The starting design is an antibody Fv modelled against a largely helical surface of a phasin domain-containing protein from an unclassified Erythrobacter.

Starting design: VH: QVQLQQSGGGLVQPGGSMKIFCAASGFNFKHSAMDWVRQSPEKGLEWVAEIFPKFFGSETYYAESVKGRFTITRDDSKSRMSLQMNSLRAEDTGIYYCSGAIRFITYWGQGTTVTVSS VL: DIQLTQTPLSLPVSLGDQASISCRSSQSLEGYGEFVRLHWYLQKPGQSPKLLIYKASNRASGVPDRFSGSGSGTDFTLKISSVEAEDLGVYFCSQYYKDWTFGGGTKLEIK

Target: MSALPPDDMRRLRQSAFAARHPIDSMIERWQAIAANSANVAKLAGLKDATSLHHPDAFVAALDQASEWQRELAWQGVEDIEALVQSGMAALDVLHARGQDPQVPAIALWRELDAAQRSVMTMLEAL

In silico complex, binder last:
């Protein structure tokens, strides 16, 4: 047993994981995902949809997660970031091509919401 | 790790038909818009067609020079995109690339040669 | 339909030289916010194009910092601070908005 206080032991364990998959980076990326989802929700006319994905829940789930859950969360974060980038670019293109942007914004938000829920469900498993 | 592996192609007579394919791996294909771009000495790089993700309704777009003759389709379960080319003309000759963008990085397949000649 | 004009068409260099390639667009490529819709590709002999610079000035992953992009509006420049043998090939500018169009290419080759 380490002579360090419990908080210091947790920091040391998080530092070893952070060397492979930086936890602070993953939290910041999730916060950016949430902010971008809120922007998409506004385009979709869904004023309260952003309250469904609180960053604090992600932080809490990540703190409790096993190493393999954090690996899967990392992949999930990467997939959702790619979806945000591709989906927002697609909305701009569809709007430029004459489509009402609200309809595809609803579709993108639903896909983003489902992807975020999938990551949270995986992190909270077991 | 992103790979776009193309197949199909070859020689075809004017007025003929051909189908070419693009198999994707290393990313979540169902979330990406996919494109075909062709290259010829006469016109350089020329965009041909685009298909959007299924959750956007699989919207398709075509260059004016191929509209009505070419059909782009996708099969998300196989991570595969196809281009059906009908009523082929000599000016359709070129190297056909499939393409997709992930995180601002545009990835390209290795190219498939289509030759339309008598 | 947006036309992209590249100059020069051929750019002979010695290894170690600085190289500069120009792309001029028929319409402004300024997008909303920080979006500039101009991108640069390198096609090496026998290969497909590979993304080099996106949104005028951002290097794609794995692109050495000897490559830099600049410009705004209708005038854009790609610079290579010290040309290496692996940099030889054809450079294309590209824009993607309503359609996807490409410049005619600039061949970077040894004198």
């Amino acid at each position: 047993m380490s002579a360090l206080p419990p908080d210091d032991m947790r920091r040391l364990r998080q530092s070893a994981f952070a060397a492979r998959h930086p936890i602070d980076s993953m939290i910041e990326r999730w916060q950016a995902i949430a902010a971008n989802s809120a922007n998409v929700a506004k385009l979709a006319g869904l004023k309260d949809a952003t309250s469904l994905h609180h960053p604090d829940a992600f932080v809490a789930a990540l703190d409790q997660a096993s190493e393999w859950q954090r690996e899967l969360a990392w992949q999930g974060v990467e997939d959702i970031e790619a979806l945000v980038q591709s989906g927002m670019a697609a909305l701009d293109v569809l709007h430029a091509r004459g489509q009402d942007p609200q309809v595809p914004a609803i579709a993108l938000w639903r896909e983003l919401d489902a992807a975020q829920r999938s990551v949270m469900t995986m992190l909270e498993a077991l | 790790q992103v790979q776009l592996q193309q197949s199909g192609g070859g020689l075809v007579q004017p007025g003929g038909s051909m189908k070419i394919f693009c198999a994707a791996s290393g990313f979540n294909f169902k979330h990406s818009a996919m494109d075909w771009v062709r290259q010829s000495p006469e016109k350089g790089l020329e965009w041909v067609a685009e298909i959007f993700p299924k959750f956007f309704g699989s919207e398709t777009y075509y260059a004016e020079s191929v509209k009505g003759r070419f059909t782009i389709t996708r099969d998300d379960s196989k991570s595969r995109m196809s281009l059906q080319m009908n009523s082929l003309r000599a000016e359709d000759t070129g190297i056909y690339y499939c393409s997709g963008a992930i995180r601002f990085i545009t990835y390209w397949g290795q190219g498939t040669t289509v030759t339309v000649s008598s | 339909d947006i036309q992209l004009t590249q100059t020069p068409l051929s750019l002979p260099v010695s290894l170690g030289d600085q190289a500069s390639i120009s792309c001029r667009s028929s319409q402004s490529l300024e997008g909303y916010g920080e979006f500039v819709r101009l991108h640069w590709y390198l096609q090496k002999p026998g290969q497909s194009p590979k993304l080099l610079i996106y949104k005028a000035s951002n290097r794609a992953s794995g692109v050495p910092d000897r490559f830099s992009g600049s410009g705004s509006g209708t005038d854009f420049t790609l610079k290579i601070s010290s040309v290496e043998a692996e940099d030889l090939g054809v450079y294309f500018c590209s824009q993607y908005y309503k359609d996807w169009t490409f410049g005619g290419g600039t061949k970077l080759e040894i004198k």

Numbering is sequential along each chain. Binder residues carry VH or VL, and unprefixed residues belong to the target. Structures and binding effects alike are computed, not measured, and reflect how a predictive model judges the interface.

VH F52, VH F55 and VH F56 cover a mostly nonpolar patch that includes L83, A90, L94 and L108, while VH H31 hydrogen-bonds to E111. VH R103 and VH F104 lie near Q85. CDR-L3 meets V93, A96 and R97, and VH E50 forms a salt bridge with R97.

The first mutant, VH F55K, replaces a ring that rests against L83, A107, L108 and E111. It ranks far lower than the starting design. No reliable bound arrangement emerges. Lysine could in principle pair with E111, but that probably cannot repay the loss of a ring between two leucines.

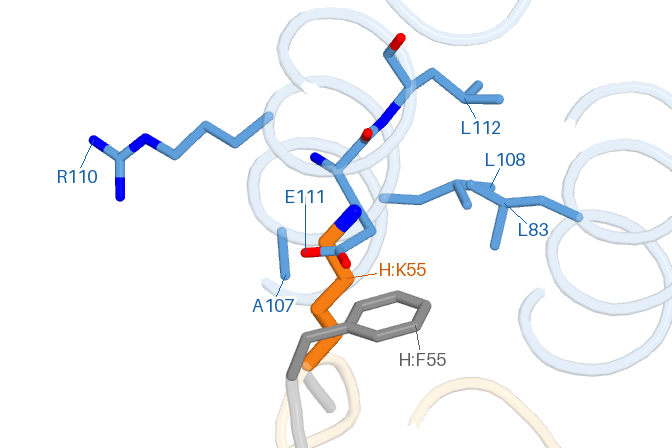
VH F55K laid onto the earlier pose, with the old side chain gray, the new one orange, and target residues including L83, L108 and E111 blue. Dashes in these pictures mark polar contacts in a single prediction; the description keeps to bonds found in a majority of the models.

VH F52L alters the residue touching A90, V93 and L94. The calculation strongly disfavors it, and the complex cannot be placed with confidence. Leucine is still hydrophobic, so the site may depend on the size and flat shape of phenylalanine.

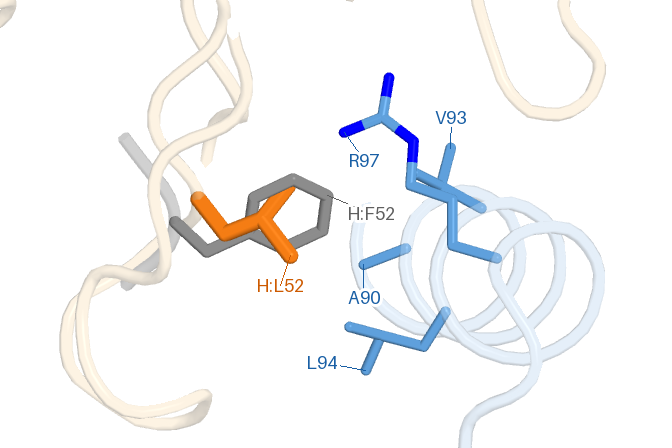
VH F52L with A90, V93, L94 and R97.

VH F55D puts a carboxylate where the ring meets L83, A107, L108 and E111. This mutant underperforms badly in silico. Its position on the target is uncertain, but burying a charge is a likely cost, as with lysine, and E111 may add repulsion.

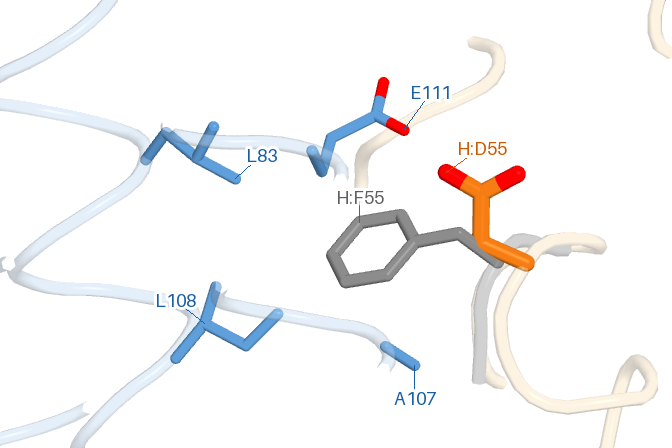
VH F55D laid onto the earlier pose, with L83, A107, L108 and E111.

VH R103K changes an arginine that salt-bridges E81, touches A82, and hydrogen-bonds to the E78 backbone and, through its own backbone, to Q85. The ranking is about the same, so the starting design stays. Lysine loses those hydrogen bonds but pairs with both E78 and E81, still near the like charge of R29. The exchanges appear to balance.

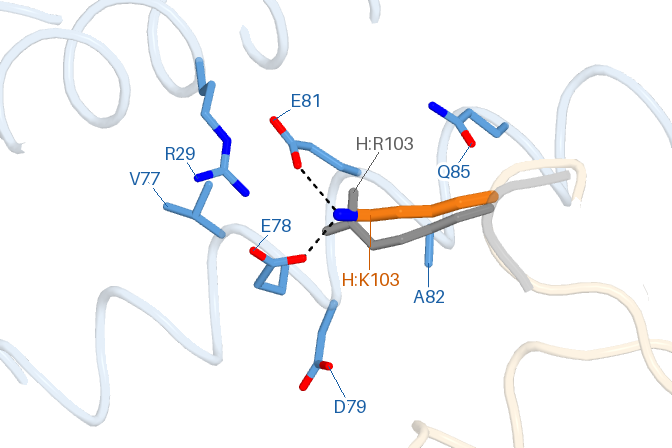
VH R103K with R29, E78, E81, A82 and Q85.

In VL K98I, the outgoing lysine lies against A96 and makes a backbone hydrogen bond to R97. The mutant ranks far lower. There is no dependable complex to inspect, though a β-branched side chain might distort the loop that presents this bond.

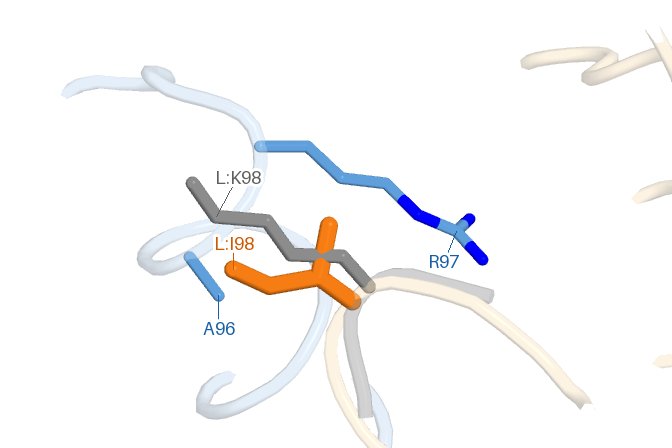
VL K98I laid onto the earlier pose, with A96 and R97.

Next door, VL D99Y replaces an aspartate with no persistent target contact. It outperforms the starting design in silico by a wide margin and becomes the working design. Tyrosine lies against R97, while VH F52 loses V93 and VH F56 loses L94. Aromatic rings suit arginine's flat, charged group, and the added contact plausibly outweighs those losses.

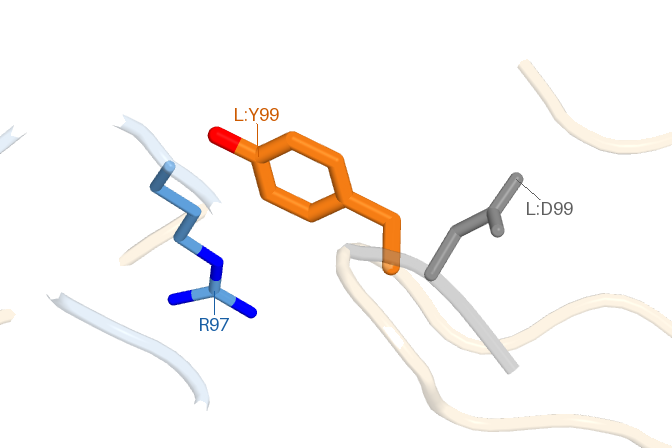
VL D99Y with R97.

On this background, VH K30H changes a lysine that only grazes E111. The calculation has no clear preference, and lysine stays. Histidine is just as marginal, suggesting a peripheral position. Elsewhere, VL F35 gains contact with A89 and VL R37 loses a salt bridge to D92.

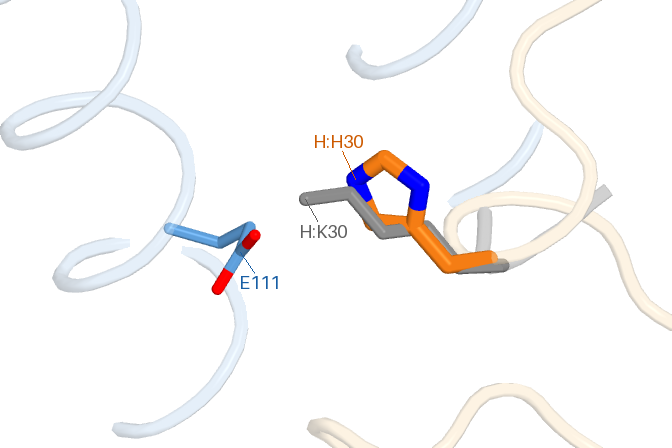
VH K30H with E111.

VL Y96R removes a tyrosine that contacts V93 and hydrogen-bonds to R97. It ranks about level with the working design and is not kept. Arginine merely brushes V93 and lacks the hydrogen bond, so the tyrosine's contacts seem dispensable here.

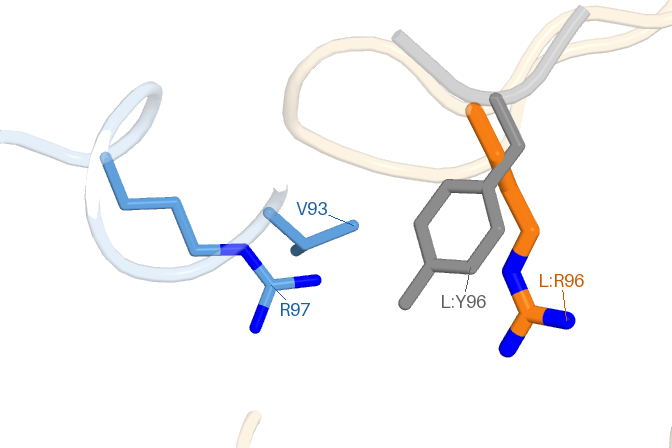
VL Y96R with V93 and R97.

VH S32H enlarges a serine that makes no consistent contact with the target. The calculation favors it, and it joins VL D99Y in the working design. Histidine reaches A82 and S86 and hydrogen-bonds to S86, which also gains a bond from the VH A101 backbone. The polar ring probably fills space that serine cannot span while giving the target hydroxyl a partner.

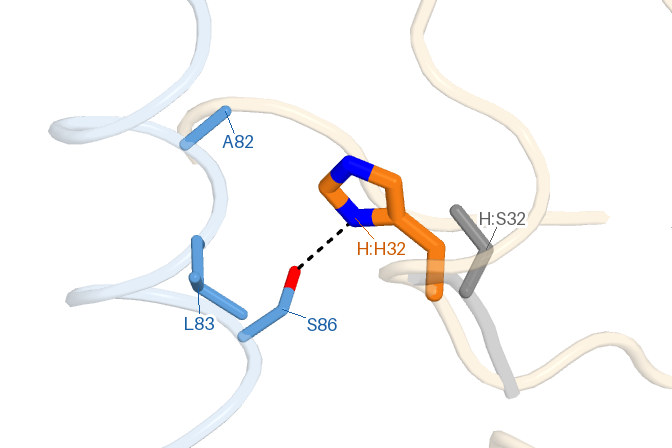
VH S32H with A82, L83 and S86.

VH F55D is now tried with both retained substitutions present, the phenylalanine still touching L83, A107, L108 and E111. It ranks far below the working design and again yields no trustworthy placement. Gains elsewhere apparently cannot offset swapping this ring for a charge.

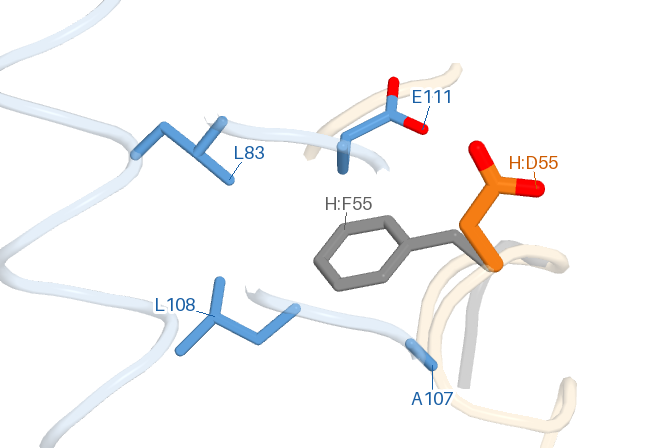
VH F55D laid onto the working design's pose, with L83, A107, L108 and E111.

VH E50T replaces the glutamate that salt-bridges R97. The mutant underperforms in silico and is dropped. Threonine makes no lasting target contact. Although VH F52 regains V93, VL Y99 loses R97, VL K98 loses A96, and VH Y61 loses its hydrogen bond to Q99. The salt bridge may hold R97 in place for the surrounding contacts.

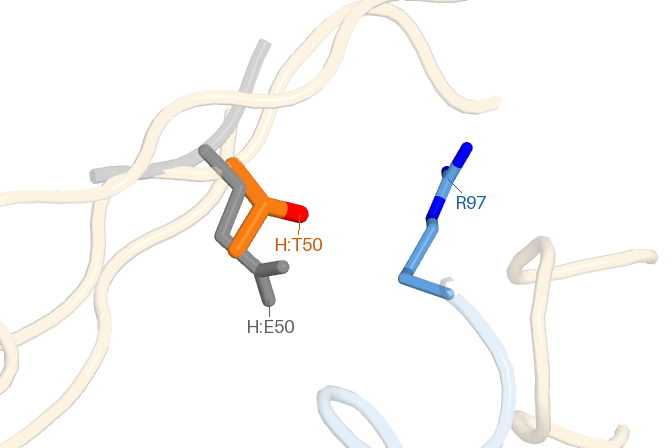
VH E50T with R97.

VL Y97M exchanges a ring resting on A96 for a flexible side chain. The ranking hardly moves, and tyrosine is retained. Methionine makes only glancing contact with V93 and A96, which suggests that close packing here adds little.

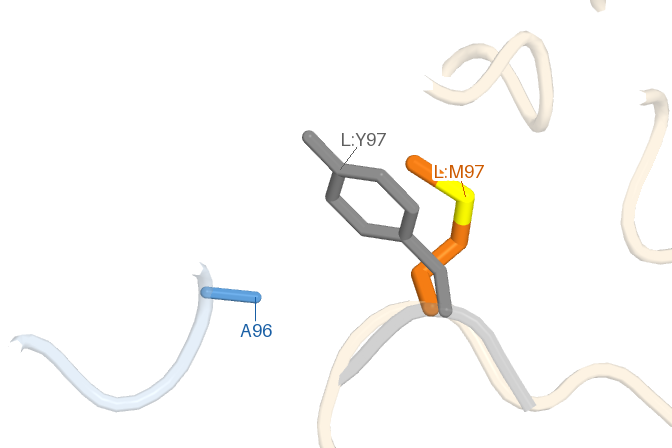
VL Y97M with A96.

In CDR-L1, VL Y32R changes a tyrosine lying against D92 and H95. It performs comparably in silico and is not carried forward. Arginine skims D92 without forming a salt bridge and leaves H95. The contacts do not explain why this costs so little.

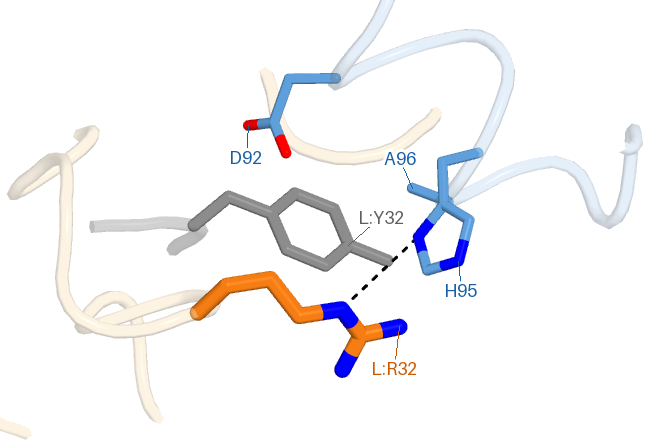
VL Y32R with D92, H95 and A96.

VH R103N shortens an arginine that now touches A82 and engages E78 through a salt bridge and a bond to its backbone. The calculation is essentially indifferent, so arginine stays. Asparagine keeps only A82, and VL Y32 loses D92. Together with the lysine mutant, this suggests that neither arginine's shape nor its charge is essential.

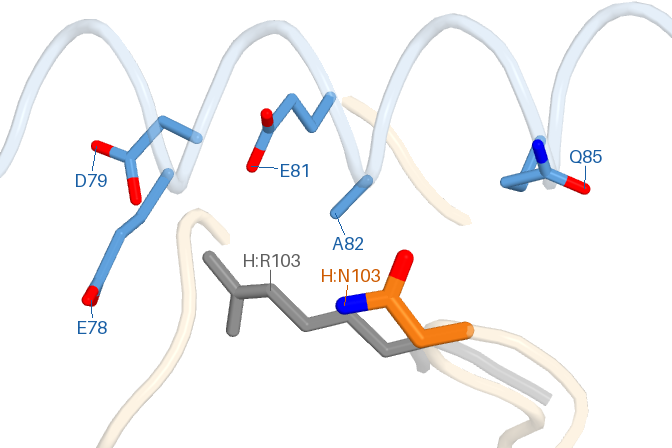
VH R103N with E78, E81, A82 and Q85.

The best design overall carries VL D99Y and VH S32H. It ranks far higher than the start, and its interface is predicted with confidence.

Final design: VH: QVQLQQSGGGLVQPGGSMKIFCAASGFNFKHHAMDWVRQSPEKGLEWVAEIFPKFFGSETYYAESVKGRFTITRDDSKSRMSLQMNSLRAEDTGIYYCSGAIRFITYWGQGTTVTVSS VL: DIQLTQTPLSLPVSLGDQASISCRSSQSLEGYGEFVRLHWYLQKPGQSPKLLIYKASNRASGVPDRFSGSGSGTDFTLKISSVEAEDLGVYFCSQYYKYWTFGGGTKLEIK

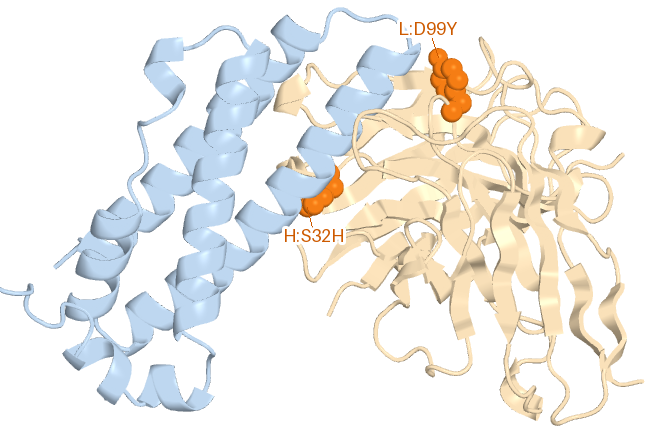
The final complex, with the target pale blue, the binder pale orange, and the side chains from VH S32H and VL D99Y as orange spheres.

For this target, the predictions favor aromatic cover over the leucine- and alanine-rich patch, with phenylalanine at VH 52 and VH 55. VH F56 shares that surface but is untested. Around R97, they favor glutamate at VH 50 for the salt bridge, tyrosine at VL 99 for packing, and the original lysine at VL 98. Histidine at VH 32 adds a polar ring that reaches S86.

VH 30, VH 103, VL 32, VL 96 and VL 97 tolerate the substitutions tried, without clear gain. To preserve predicted binding, avoid a charge at VH 55, leucine at VH 52, isoleucine at VL 98, and loss of the acidic partner for R97.